# Reshaping a nanobody against a response regulatory domain

The target is a response regulatory domain-containing protein from the bacterial candidate phyla.

Target sequence: MDILIVDDEAVLAAMVLMMLNGRGYHASVAGDGRRAAEMIKMDPPDLVISDLAMPTMDGLQLLEWLRNHRSLDKVKFMIMTGKQNVLGPLKRHSIEADDSIAKPFTEEQLLAKVIKLIGHPAKKE

Starting nanobody, numbered sequentially along the chain: QVQLVESGGGVVQAGGSLRLSCAASGSNFIIILMAWYRQAPGNVRRLVAAISNGGRPFNYEDSVRGRFTISRDNAENTVSLQMNSLKPEDTAIYYCNVVLLSDRVGPQSVSWGQGTQVTVSS

In silico complex, binder last:
């Protein structure tokens, strides 16, 4: 898979999934950080797009988990948040996300960041 | 497993109307989102419109806003696209897709169906 979306809000996750799949990316969804970690271990994506606030295992815990697995060093991580610019808290834990996107966002805003992080999807004839 | 069957396409003159329908069949699933996509020759498949299980439409592509209306029937697990004031640039293969919620995994899309061809002649 190209992209793993991690969000406990199923409708928002489904909307993001439809936007990405509609543009040719192979995207999947996990409903929480624990499930996301299982999926990443089985099939590492190029990019994880994660909500910050989630029950059980939040987005910062997932990012920390990811960064503690050396075999997963190339996986990009983008935070979805209801607030502008959340990278400040991450510096206190010596953990950095690759980017963030503030909700609400347009399909164009999402795709611009995704292309920046992992490039265009495979060209279709 | 969920299977999708699109129907209602055809050839129509510019300014005409068509109504597309998509039935989702299978067992042991909850559909949380239904959508229509279209793929013109040589282009990627693009989202046209989506509708939640509560029946609220969203995400209309700018070029179809005001002309196309998405609707769904939760009892029949069908989604429809009413296409009015059709233009030649609406010519494409139209596909539906759904996002399922299951007990074991989060939201997931399903395999694409065959689609239904819409051709708008000038």
């Amino acid at each position: 898979m190209d992209i793993l979306i991690v969000d406990d809000e199923a409708v928002l996750a489904a909307m993001v999934l439809m936007m990405l799949n509609g543009r040719g990316y192979h995207a999947s969804v996990a409903g929480d950080g624990r499930r996301a970690a299982e999926m990443i271990k089985m099939d590492p994506p190029d990019l994880v797009i994660s909500d910050l606030a989630m029950p059980t295992m939040d987005g910062l815990q997932l990012l920390e988990w990811l960064r503690n697995h050396r075999s997963l060093d190339k996986v990009k991580f983008m935070i979805m948040t209801g607030k502008q610019n959340v990278l400040g808290p991450l510096k206190r834990h010596s953990i950095e996300a690759d980017d963030s996107i503030a909700k609400p966002f347009t399909e164009e805003q999402l795709l611009a960041k995704v292309i920046k992080l992992i490039g265009h999807p495979a060209k279709k004839e | 497993q969920v299977q999708l069957v699109e129907s209602g396409g055809g050839v129509v003159q510019a300014g005409g109307s068509l109504r597309l329908s998509c039935a989702a069949s299978g067992s042991n699933f909850i559909i949380i989102l239904m959508a229509w996509y279209r793929q013109a020759p040589g282009n990627v498949r693009r989202l046209v419109a989506a509708i939640s299980n509560g029946g609220r439409p969203f995400n209309y592509e700018d070029s179809v806003r005001g002309r196309f209306t998405i609707s769904r029937d939760n009892a029949e697990n069908t989604v429809s696209l009413q296409m009015n004031s059709l233009k030649p640039e609406d010519t494409a293969i139209y596909y539906c897709n759904v996002v399922l919620l299951s007990d074991r995994v989060g939201p997931q899309s399903v395999s694409w169906g065959q689609g239904t061809q819409v051709t708008v002649s000038s």

Nothing here is measured in a lab: every structure and every outcome is a computed prediction.

## Candidate 1

Assume L33Y+S109L is introduced into the starting nanobody, the first baseline. Is binding predicted to drop?

Yes, it is predicted to drop. In the baseline, L33 in CDR1 rests against the target's A14, M15 and M18, while S109 in CDR3 hydrogen-bonds to target N21. Tyrosine may crowd that helical surface, and leucine lacks serine's hydroxyl. The candidate has no reliable pose, so neither explanation can be checked. The baseline stays.

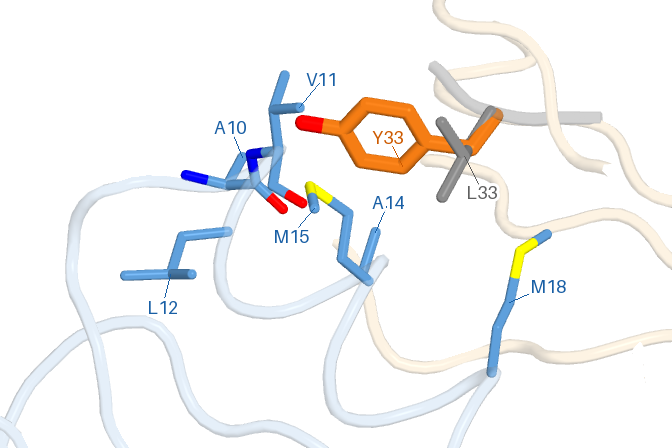
L33Y laid onto the earlier pose, with the old side chain gray, the new one orange and target residues, including A14, M15 and M18, blue. These views use one predicted model apiece and draw its polar contacts as dashes; only those that persist from model to model count as bonds in the text.

## Candidate 2

Is A50I+S109W something I'd regret ordering, binding-wise?

Probably; predicted binding gets worse, so it is set aside. The binder's A50 in CDR2 only grazes target M18, and tryptophan would put a large ring where S109 bonds to target N21. Either increase in bulk could disturb the fit, but the new contacts are too uncertain to read.

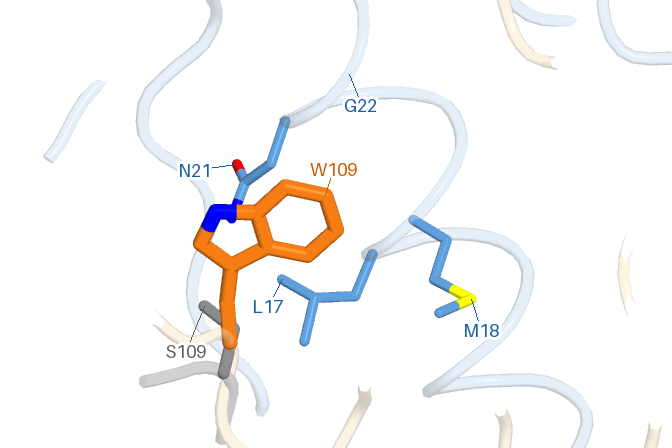
S109W beside target L17, M18, N21 and G22.

## Candidate 3

Does the I32L+P107A variant lose affinity for the target?

Yes, predicted affinity falls, and the baseline stands. Its I32 in CDR1 lies against target A10 and A14, and its P107 in CDR3 against target A10 and V29. Both replacements remain nonpolar, which suggests that shape or loop stiffness matters. With two changes and no dependable pose, the cause stays open.

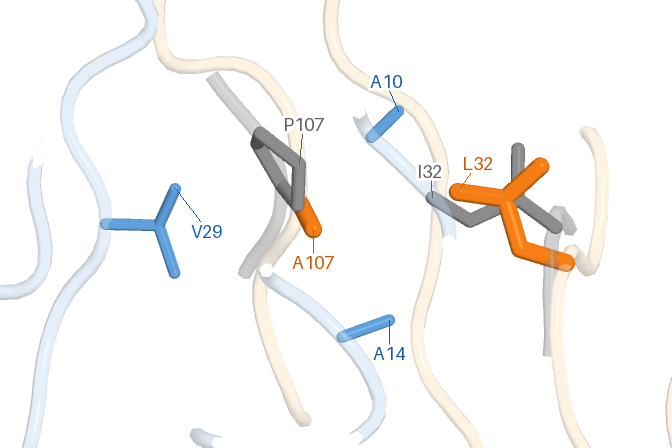
I32L+P107A with target A10, A14 and V29.

## Candidate 4

L33Q+P107I+Q108N would impair recognition of the target. True?

True, recognition is predicted to be severely impaired, and nothing is kept. Glutamine brings a polar amide to where the binder's L33 meets nonpolar target A14, M15 and M18, a plausible cost. But P107, which touches target A10 and V29, changes too, as does Q108, which brushes target L17. No trustworthy pose emerges to separate their effects.

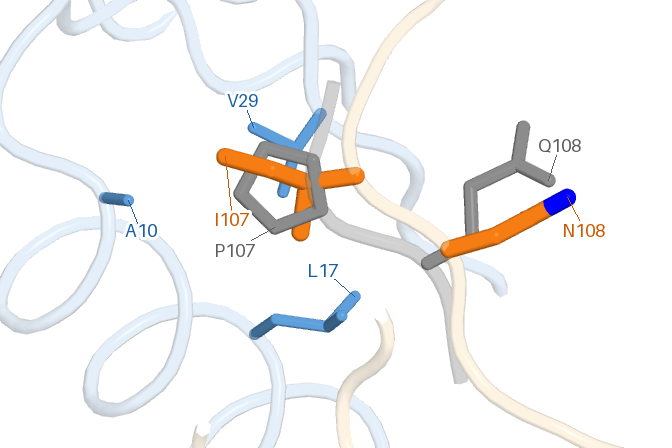
P107I+Q108N laid onto the earlier pose, near target A10, L17 and V29.

## Candidate 5

True or false: the L33I+A50S+R104K variant binds less tightly than the baseline?

True, it is predicted to bind less tightly and is dropped. Isoleucine keeps binder position 33 hydrophobic, A50 hardly reaches target M18, and R104 in CDR3 has no consistent partner. These look like mild replacements. The old contacts don't explain the loss, and the candidate cannot be placed with confidence.

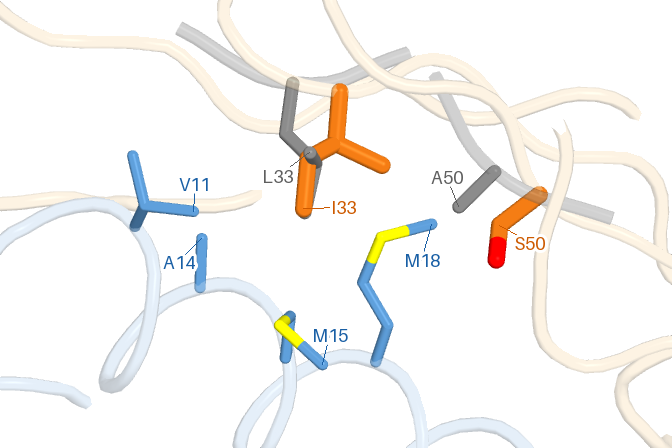
L33I+A50S with target V11, A14, M15 and M18.

## Candidate 6

Assume L33D+P107M is introduced. Is binding predicted to drop?

Yes, it is predicted to drop steeply, leaving the baseline in place. Aspartate would put a charge against target A14, M15 and M18, and burying a charge without a partner is usually expensive. Methionine also removes the rigid proline beside target A10 and V29. The charge is a reasonable suspect, though it is not tested alone and the pose is unresolved.

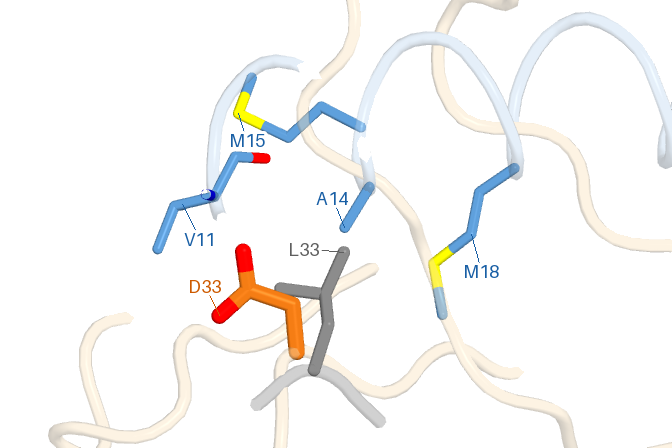
L33D laid onto the earlier pose, near target V11, A14, M15 and M18.

## Candidate 7

Would I regret ordering A35L+V105P?

Probably; predicted binding gets far worse, and neither replacement is kept. The binder's small A35 in CDR1 sits directly against target M18, where leucine may not have room. V105 only skims target R35, but proline there could bend CDR3. Lacking a credible pose, both ideas remain inferences.

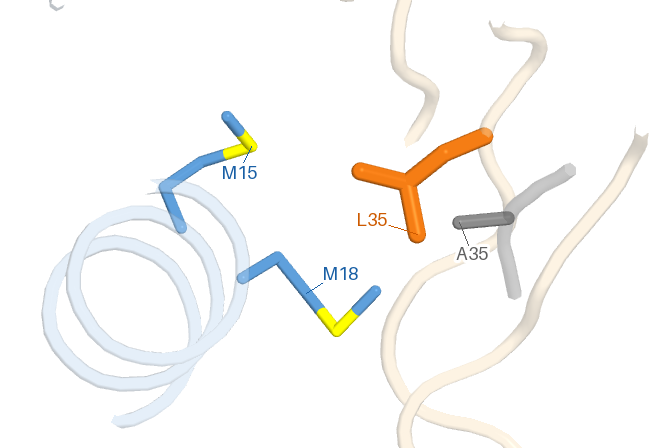
A35L beside target M15 and M18.

## Candidate 8

Does the P107K variant lose affinity for the target?

No, it gains predicted affinity and becomes the baseline. Proline's contacts with target A10 and V29 disappear, and lysine finds no lasting partner. Instead, the pose shifts. In the binder's framework, Y37 and the backbone of L47 gain hydrogen bonds to target E107, while N97 in CDR3 settles against target M18.

The binder's I32 leaves target A10, its Y37 leaves target G22, and its R46 moves away from the similarly charged target R23. The benefit seems indirect: replacing proline may free the loop and let the whole nanobody sit differently.

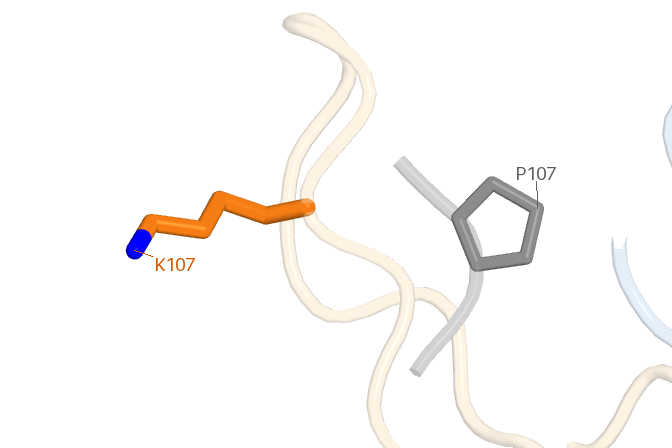
P107K with the old binder laid onto the new pose and no target residue close enough to draw.

## Candidate 9

F58V+Q108M would impair recognition of the target. True?

Not true; recognition is predicted to improve, and both replacements are carried forward. Valine keeps the contact that F58 in CDR2 makes with target M15. In the shifted baseline, Q108 touches target A14 and V29 and hydrogen-bonds to the backbone of A14. Methionine gives up that bond but also reaches target A10. A flexible, nonpolar side chain plausibly suits this alanine and valine patch, although the pair shares the credit.

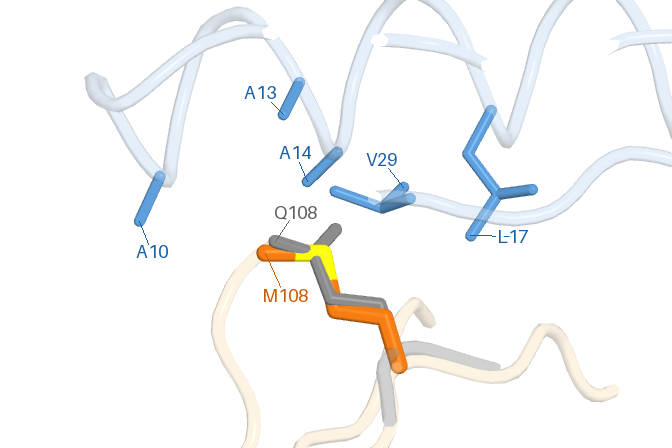
Q108M among target A10, A13, A14, L17 and V29.

## Candidate 10

True or false: the A50R+V98M variant binds less tightly than the baseline?

True, its modelled binding is weaker, so the baseline holds. Where the binder's A50 scarcely meets target M15, arginine presses against M15 and M18. Position 98 has no regular target contact before or after. Meanwhile, Y37 and the L47 backbone lose their hydrogen bonds to target E107, which may outweigh the added packing.

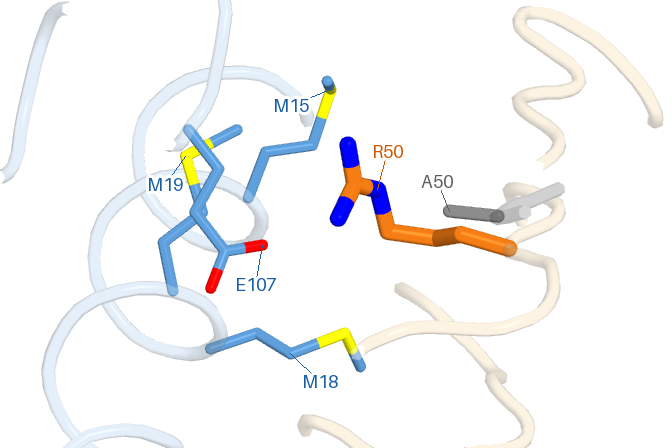
A50R with target M15, M18, M19 and E107.

## Candidate 11

Assume N97D+V99I is introduced. Is binding predicted to drop?

Yes, a large drop is predicted, and the pair is discarded. Aspartate still lies against target M18, now setting a charge beside a nonpolar side chain. Isoleucine keeps valine's contacts with target A14 and M18 and adds L17. Elsewhere, the binder's I32 slides from target A14 to A10, Y37 loses its hydrogen bond to target E107, and W112 loses its own to target N21. Charge, bulk or both may unsettle the center of the interface.

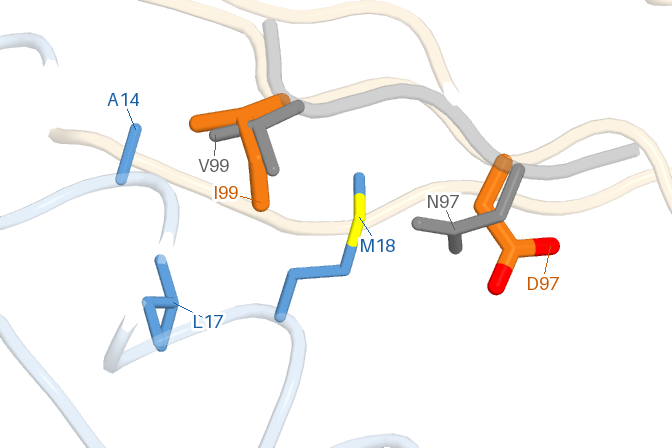
N97D+V99I with target A14, L17 and M18.

## Candidate 12

Is V58F+V110I an order I'd regret?

Probably; binding is expected to get worse, so the baseline is unchanged. The restored phenylalanine meets target V11, whereas valine meets M15. In CDR3, V110 lies against target L17 and N21, and isoleucine trades L17 for M18. Both larger side chains change partners, perhaps fitting less well, but this pair cannot show how much each matters.

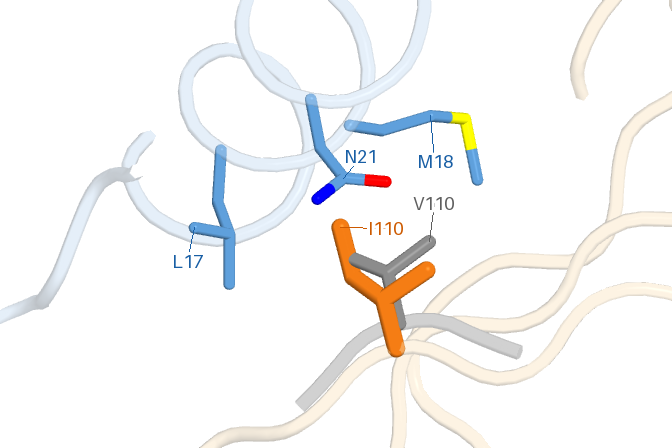
V110I beside target L17, M18 and N21.

## Candidate 13

Does the V58N+M108E variant lose affinity for the target?

Yes, it loses a great deal of predicted affinity and is not kept. The baseline's V58 covers target M15, and its M108 covers target A10, A14 and V29. These nonpolar surfaces offer little to repay an amide or a carboxylate for shedding water. That could account for the loss, though the candidate's own pose is uncertain.

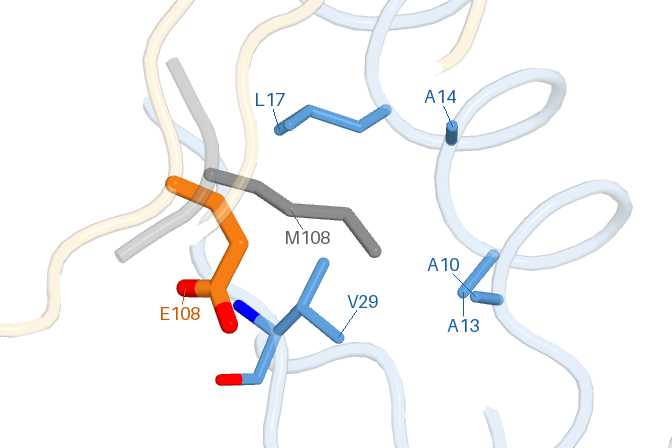
M108E with target A10, A13, A14, L17 and V29.

## Candidate 14

K107E would impair recognition of the target. True?

Not true; predicted recognition stays about level, and the baseline keeps K107. Lysine has no stable target contact, and glutamate only brushes target R35. Since reversing the charge matters so little, the earlier gain from P107K probably does not depend on a positive charge.

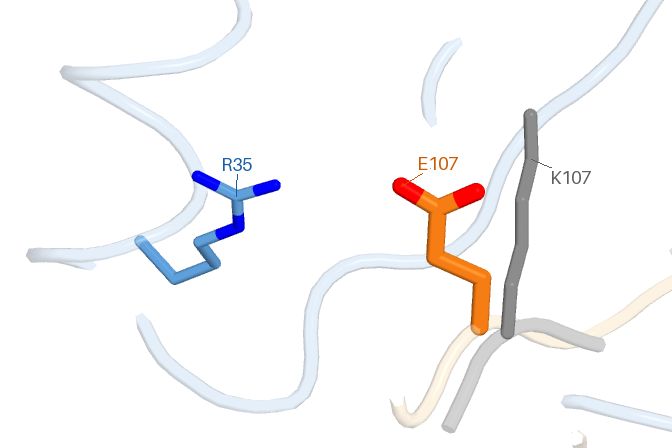
The binder's K107E near target R35.

## Candidate 15

True or false: the L33I+V58Q+L101Q variant binds less tightly than the baseline?

False; it is predicted to bind more tightly and becomes the baseline. I33 preserves leucine's contacts with target A14, M15 and M18. Q58 spans target V11 and M15, where valine reaches only M15. Position 101 in CDR3 makes no persistent contact either way.

Glutamine's reach may help, but no replacement is isolated. L33I also appears in the unsuccessful candidate 5, on another baseline, so a group's outcome is no verdict on each member.

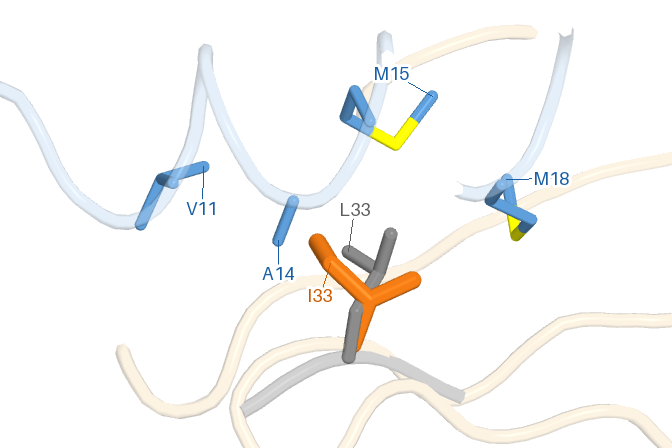
L33I with target V11, A14, M15 and M18.

## Candidate 16

Assume I32S is introduced. Is binding predicted to drop?

Yes, it is predicted to drop sharply, so I32 stays. Isoleucine nestles against target V11 and A14, whereas serine hardly reaches A14. The binder's R46, back near target R23 in this baseline, moves away again, but easing that repulsion does not rescue the candidate. This lone replacement suggests that hydrophobic bulk at position 32 is important.

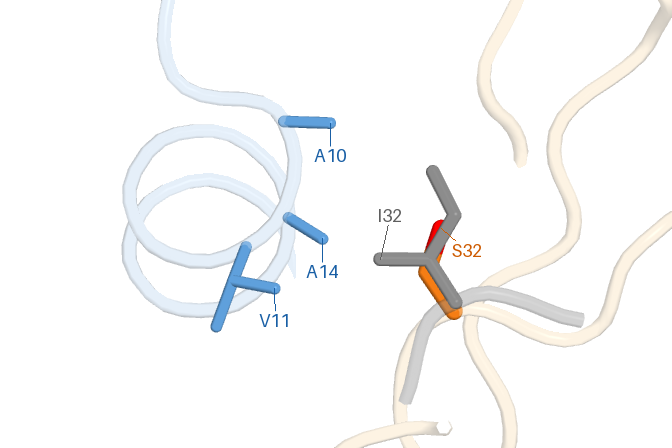
I32S beside target A10, V11 and A14.

## Candidate 17

Would I regret ordering V110I on its own?

Probably; predicted binding gets worse, and valine is retained. Both side chains touch target L17 and N21, so the extra carbon gains no new partner, while the binder's N59 in CDR2 loses contact with target M15. Isoleucine may nudge the nanobody out of its fit, and it could also have contributed to the loss in candidate 12.

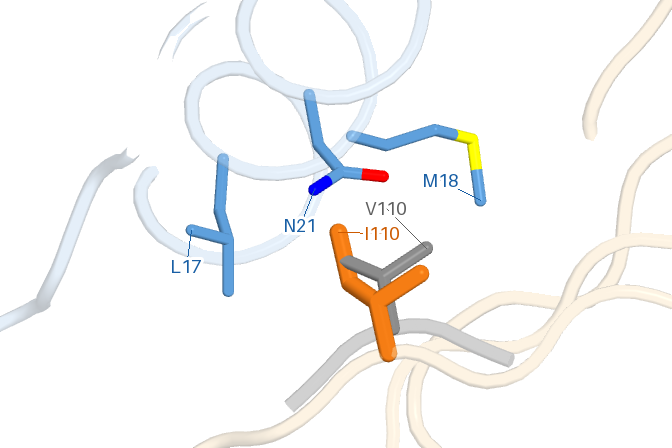
V110I with target L17, M18 and N21.

## Candidate 18

Does the A35Y+N59I+V99E variant lose affinity for the target?

Yes, predicted affinity falls heavily, and the baseline remains. There, A35 meets target M18, N59 meets target M15, and V99 meets target A14 and M18. The candidate adopts a different pose, with Y35 against target K83 and I59 against target L60 and I95. Its E99 touches target A53, hydrogen-bonds to T81 and forms a salt bridge with K83.

A large ring and a charge beside target M18 may make the original site untenable. Attractive contacts elsewhere need not make up for leaving it.

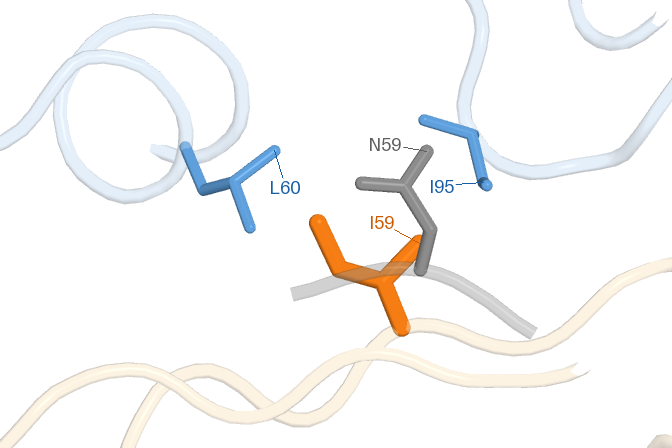
N59I with the old binder laid onto the new pose, near target L60 and I95.

## Which design comes out best?

Candidate 15 does, with a confidently modelled interface and far better predicted binding than the start. It carries L33I+F58Q+L101Q+P107K+Q108M.

Final sequence: QVQLVESGGGVVQAGGSLRLSCAASGSNFIIIIMAWYRQAPGNVRRLVAAISNGGRPQNYEDSVRGRFTISRDNAENTVSLQMNSLKPEDTAIYYCNVVLQSDRVGKMSVSWGQGTQVTVSS

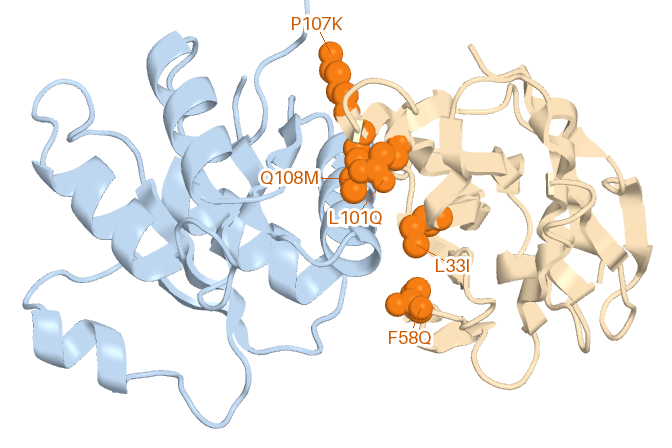
The whole final complex, with the target pale blue, the binder pale orange and side chains that differ from the start as orange spheres.

## What does this target want from a binder?

The predictions favor close, mostly nonpolar cover over the target's helical V11, A14, M15 and M18. The binder supplies it through I32, an aliphatic residue at 33, small A35 and A50, and V99; the evidence for I32 is the most direct. M108 extends that cover to target A10, A13 and V29, and valine is favored over isoleucine at 110, beside target L17 and N21.

Neutral polar side chains can pack here too: Q58 and N59 against target M15, and N97 against target M18. The favored pose also has framework hydrogen bonds, from Y37 to target E107 and the M18 backbone, from the L47 backbone to target E107, and from W112 to target N21. At binder position 107, lysine is favored over proline, and glutamate does about as well as lysine.

The predictions argue against serine at 32, against acidic side chains at 33, 97, 99 or 108, and against added bulk at 35 or 50. The last two warnings rest on combined replacements, but they fit a surface that prefers snug, uncharged packing.